A helical minibinder against an FAD-binding FR-type domain

A site built largely from beta strands presents backbone polar groups alongside nonpolar and charged side chains. A helical binder must cover such a surface while compensating for the water it displaces. The target here was an FAD-binding FR-type domain-containing protein from Bacillota, possibly a single domain of it, and the binder had 81 residues. All structures and outcomes were computed, and none was measured in a laboratory.

Target sequence: MYKIMKAEKLADKIFLMDVHAPRVASHCEPGQFVIVKMDEKGERIPLTICDYDREAGTITIVVQEVGASTTKMGTLKEGDYFRDFTGPLGCASEFVHEDLETLKNKKCCL

Starting binder sequence: SFEEGILLAIIQRMLFIAYRLKKMAIKKKISIKEARRIFRKELKKAVDKMRQYPGLRPVIREFKRSFEEVFNYFIRQVEAQ

Predicted starting complex, target first:
Amino acid sequence: MYKIMKAEKLADKIFLMDVHAPRVASHCEPGQFVIVKMDEKGERIPLTICDYDREAGTITIVVQEVGASTTKMGTLKEGDYFRDFTGPLGCASEFVHEDLETLKNKKCCL
Amino acid sequence: SFEEGILLAIIQRMLFIAYRLKKMAIKKKISIKEARRIFRKELKKAVDKMRQYPGLRPVIREFKRSFEEVFNYFIRQVEAQ
Repeated sequence: MYKIMKAEKLADKIFLMDVHAPRVASHCEPGQFVIVKMDEKGERIPLTICDYDREAGTITIVVQEVGASTTKMGTLKEGDYFRDFTGPLGCASEFVHEDLETLKNKKCCL
Repeated sequence: SFEEGILLAIIQRMLFIAYRLKKMAIKKKISIKEARRIFRKELKKAVDKMRQYPGLRPVIREFKRSFEEVFNYFIRQVEAQ
């Protein structure tokens, strides 16, 4: 179980969460991703790791509600949990060097 | 669908960039003016990419509005420091 430690609405249909996932937090780098699952029957959703806190064991994700699963995720609150929070996956990046073309060329990292 | 996957990737990249620019501005590694310049450049790149996919063209206006709103929210957090 991966507890939601903070949930914040940033804009219409865009939210931020800090999630307790100490194993991921100890190994990750910004720009890698996690695959999350809200409950046993939920779909797997890839989400970019925006930040982390290795001491608190938390991962920061930012999500836009674009479909049924991400809309349901936006109803979760501080104290709720994810069933699965798997990572880190993919390649670390610095945002100034990263673009969509690079992600397409690295599709084996997913 | 393929275009849904492209949109999700574009959204996640833009959210990551906006968040990292906020963090860099809070740490005073860049100014707010510089962060805004970079954000607008990256937003333009994202929109240009969306235009390459006909199925994504109808959502461009809302996409731009959403990201300008979230960036302005982040900048207010920087100003509150």

In the starting model, the binder's first helix lay across the target strands bearing T48 and V62 and reached target F95. Its second helix also touched F95, while its third ran beside the target segment from E8 to I14. Each candidate carried one swap and was compared with the best design so far.

The first candidate carried R20→Q, in the first helix, and the model indicated a much stronger interface. Arginine had rested against target P30, formed a salt bridge with D51 and hydrogen-bonded to the backbone of C50. Glutamine kept only the backbone bond and leaned on target F95, while binder E69 gained a hydrogen bond to the backbone of target D12. The shorter, neutral side chain may have let the binder seat better, even without the salt bridge. The swap was kept.

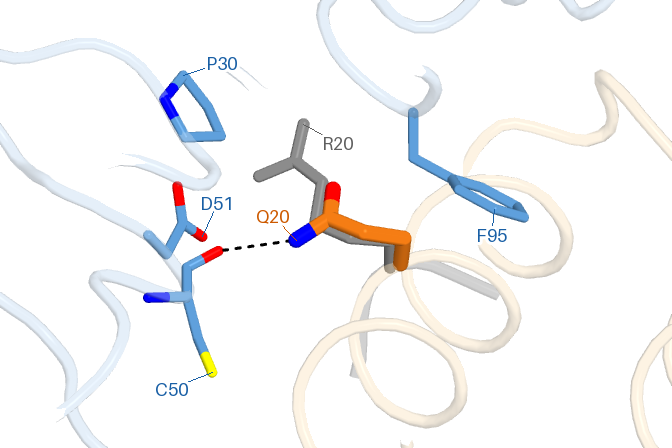
R20→Q beside target P30, C50, D51 and F95, with the old side chain gray, the new one orange and target residues blue. Here and below, any dashes link polar atoms that lie close in one sampled model; the discussion ignores those that don't recur across predictions.

F74→Y, in the third helix, was predicted to be favorable. Both rings lay against target L10, and binder K29 lost its contact with target E98, so the contacts did not explain the gain. Tyrosine adds a hydroxyl to the same aromatic face, which might suit a partly exposed position. Y74 was carried forward with Q20.

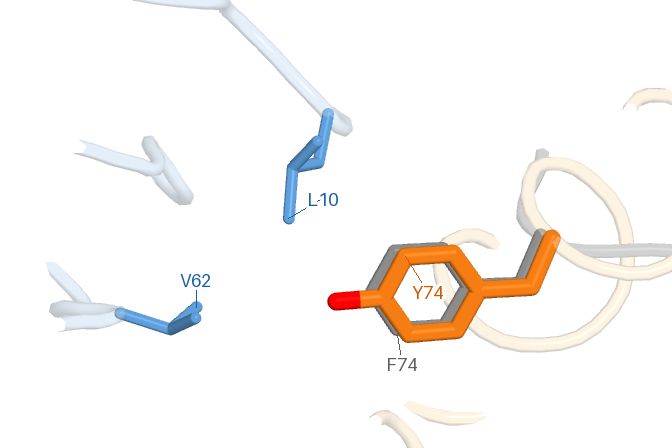
F74→Y beside target L10 and V62.

For I17→M, in the first helix, predicted binding was flat. The flexible methionine met target F95 as the branched isoleucine had, suggesting that either nonpolar shape could serve against that ring. I17 stayed.

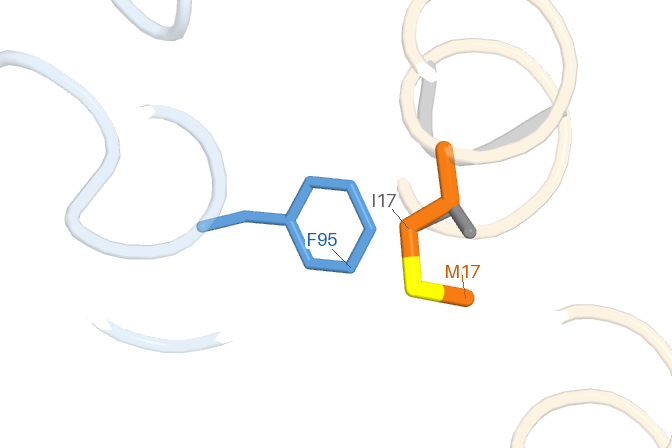
I17→M beside target F95.

L43→M, in the second helix, gave parity in predicted affinity. Neither hydrophobic side chain made lasting contact with the target, and the swap was set aside.

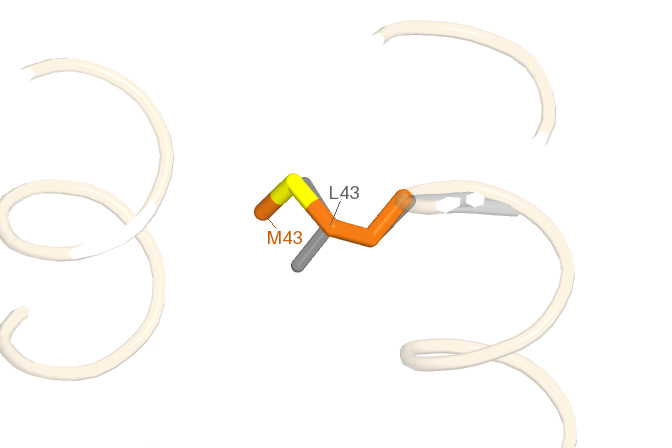
L43→M, with no target residue near enough to draw.

Under R13→K, in the first helix, the modelled interaction was essentially unaffected. Lysine preserved the positive charge but lost arginine's contact with target L110, which apparently contributed little. R13 was retained.

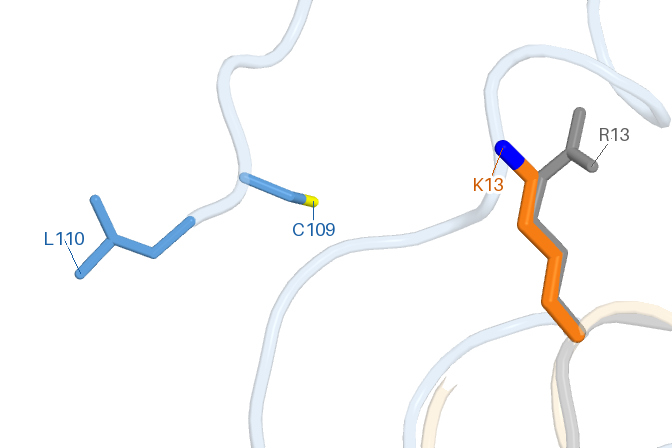
R13→K beside target C109 and L110.

The next candidate, F16→L, weakened the modelled interface. From the middle of the first helix, phenylalanine had reached target P30, G31, T48, C50, S93, F95 and V96, whereas leucine reached only T48 and C50. Binder Q12 exchanged a hydrogen bond to the backbone of target V62 for one to T48, and binder L15 lost touch with target I14. Leucine, though hydrophobic, was probably too small to span this pocket, and F16 stayed.

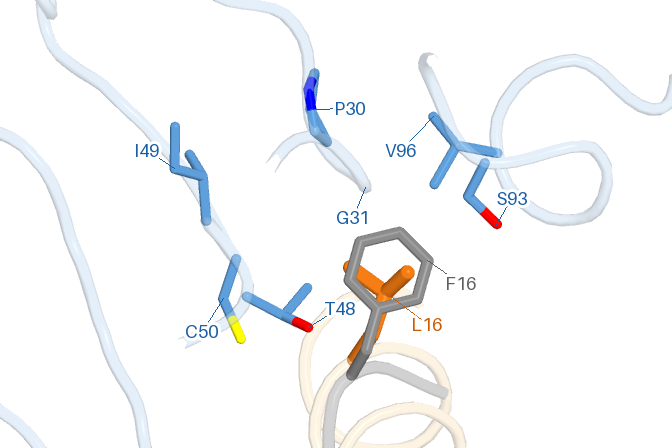
F16→L among target P30, G31, T48, C50, S93 and V96.

L8→F, near the start of the first helix, was computed to be favorable. Leucine had touched only target P46, while phenylalanine extended to I45 and V66 as well. A broad ring can shield more of such a nonpolar patch from water, a likely source of the gain. F8 joined Q20 and Y74 in the best design so far.

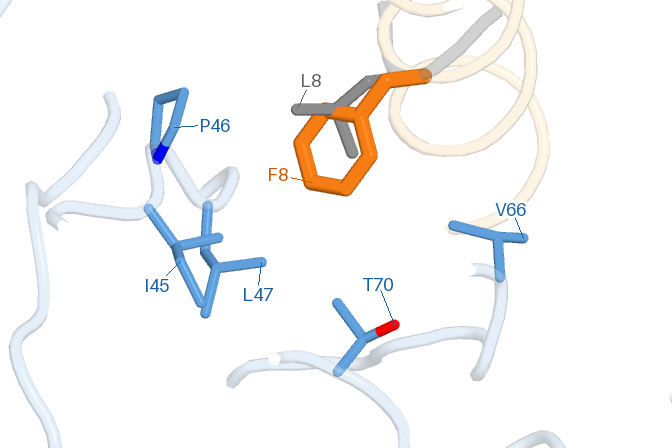
L8→F beside target I45, P46 and V66.

For F8→Y, the prediction was that binding held level. Tyrosine stayed against target P46 and hydrogen-bonded to its backbone, but gave up I45 and V66. Binder Q12 also lost its bond to the backbone of target V62. The new polar contact may have roughly offset these losses, and F8 remained.

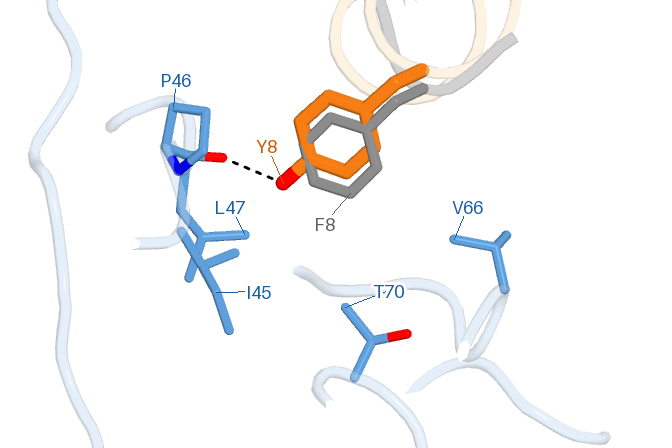
F8→Y beside target I45, P46 and V66.

E69→F, in the third helix, brought a loss of predicted affinity. The ring still touched target A11 but could not reproduce glutamate's hydrogen bond to the backbone of D12, and binder Q77 lost its bond to target E8. A bulky nonpolar group may have been a poor match for the edge of this polar loop. The swap was dropped.

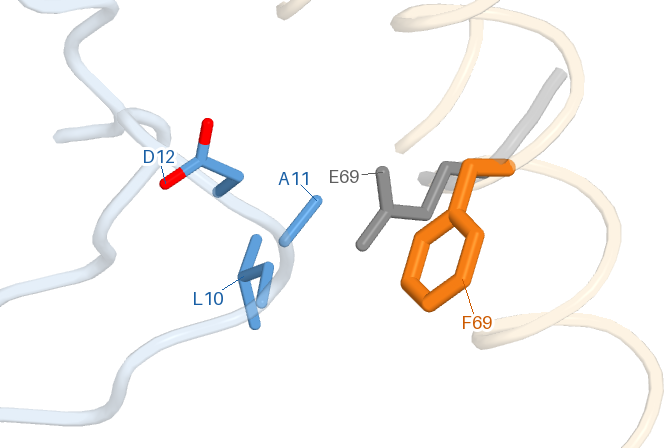
E69→F beside target L10, A11 and D12.

Under F16→A, interaction with the target was predicted to be strongly disfavored. Alanine's methyl group only grazed target T48 and C50, leaving the rest of the ring's contacts unmade. The binder shifted on the target, its Q12 lost the backbone bond to target V62, and its I38 parted from target F95. Ring, leucine and methyl thus ranked in order of size, suggesting that F16 anchored the binder by filling the pocket. It was retained.

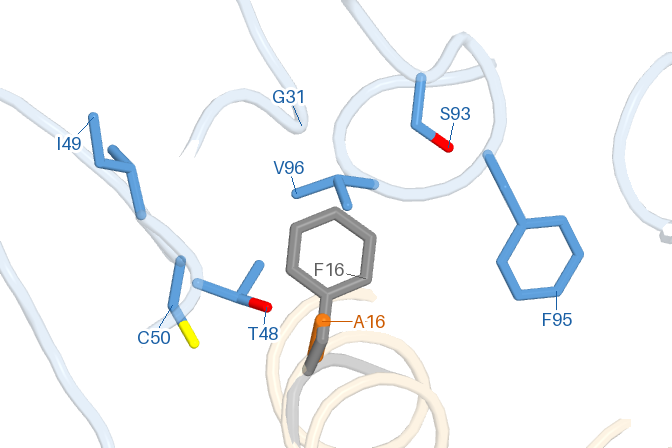
F16→A among target G31, T48, C50, S93, F95 and V96.

E69→P left the modelled interface about as strong as before. Proline only brushed target A11 and offered no hydrogen bond to D12, and the bond from binder Q77 to target E8 again disappeared. Since phenylalanine had lost the same bonds, their absence alone could not explain its poorer result. Proline's compactness, or a new contact between binder V70 and target L10, may have made the difference. E69 stayed.

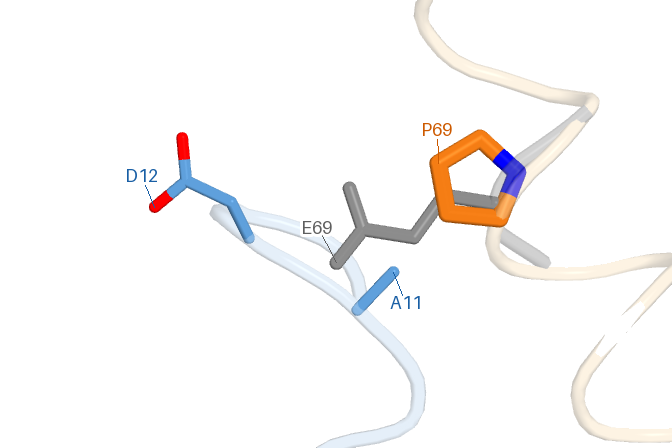
E69→P beside target A11 and D12.

Y74→M was predicted to be highly unfavorable. Methionine scarcely reached target L10, on which tyrosine had rested, and binder E69 lost its bond to the backbone of target D12. A rigid ring probably supported this part of the third helix in a way that a flexible chain could not. Y74 was kept.

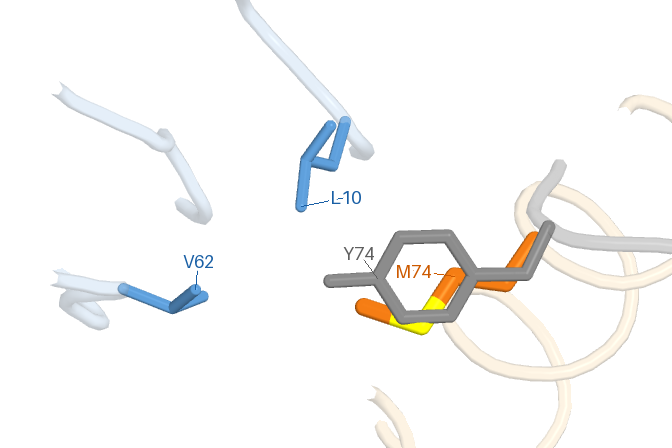
Y74→M beside target L10 and V62.

For V47→A, in the second helix, computed binding was flat. Neither valine nor the smaller alanine engaged the target consistently, and the swap was not adopted.

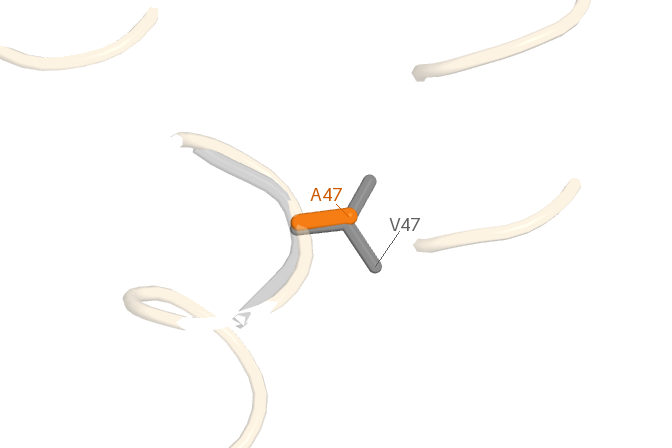
V47→A, with no target residue within drawing range.

K29→A, in a binder loop, gave much the same predicted affinity. Lysine had no persistent target partner in the best design so far, and alanine found none. Binder Q20 lost a contact with target V96 at no evident cost, and K29 stayed.

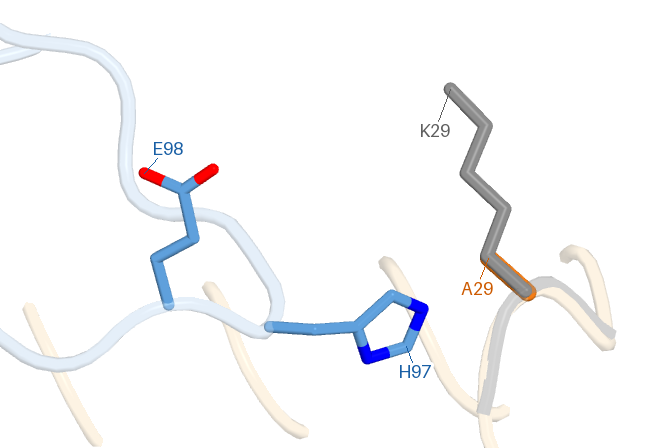
K29→A near target H97 and E98.

Under Y74→E, the modelled interaction was strongly disfavored. Glutamate made only glancing contact with target L10, and the hydrogen bonds from binder E69 and Q77 to target D12 and E8 were both lost. A carboxylate is a poor partner for leucine, but neutral methionine had also fared badly, so removal of the ring was the likelier common cause. The swap was dropped.

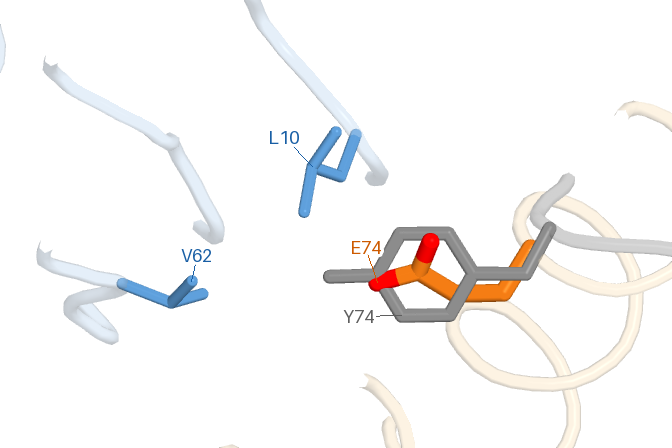
Y74→E beside target L10 and V62.

P58→K, in the third helix, left the predicted interface intact. The swap added charge and flexibility at a position where neither residue held a target contact. P58 remained.

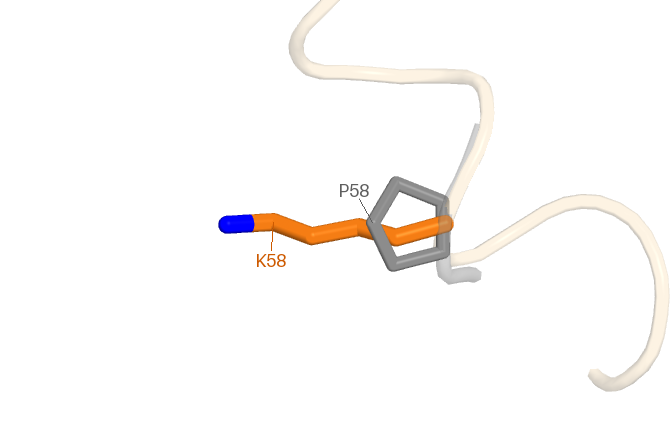
P58→K, with no target residue close enough to show.

I11→E, in the first helix, was computed to be unfavorable. Both side chains lay against target Q64, so the contacts alone gave no reason. Partly burying a charge in place of a hydrocarbon may have cost hydration without supplying a hydrogen bond in return. I11 was retained.

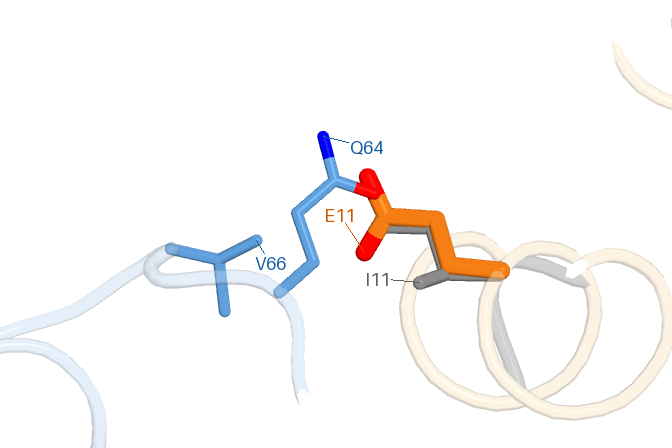
I11→E beside target Q64 and V66.

The best design overall combined R20→Q, F74→Y and L8→F. Its predicted interface was confident and ranked far above that of the starting design.

Final binder sequence: SFEEGILFAIIQRMLFIAYQLKKMAIKKKISIKEARRIFRKELKKAVDKMRQYPGLRPVIREFKRSFEEVFNYYIRQVEAQ

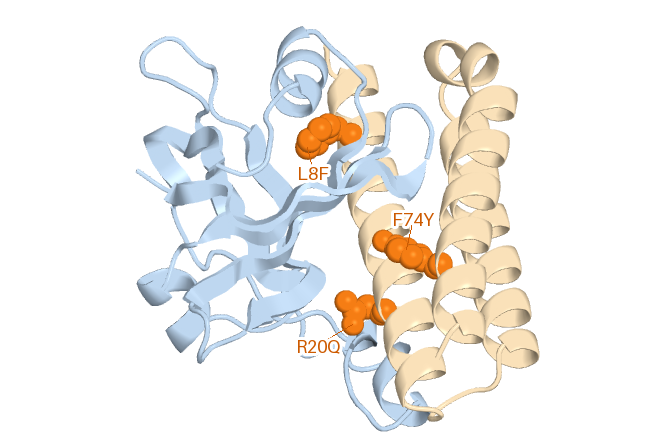
The final complex, with the target pale blue, the binder pale orange and side chains that differ from the start as orange spheres.

The predictions favored a binder with aromatic side chains at three positions: phenylalanine at 16 for the pocket around target T48 and C50, phenylalanine or tyrosine at 8 over target P46, and preferably tyrosine at 74 against target L10. They also favored glutamine over arginine at binder position 20 and isoleucine over glutamate at 11. Binder Q12 bonded to the target's strand backbone, L15 covered nonpolar strand residues, and Y19 and K23 engaged target D51, although no swap tested these four directly.

The changes to avoid, according to the predictions, were a smaller side chain at binder position 16, loss of the ring at 74, a negative charge at 11 and a bulky phenylalanine at 69. The conservative swaps at 13 and 17, like those away from the interface, made little predicted difference.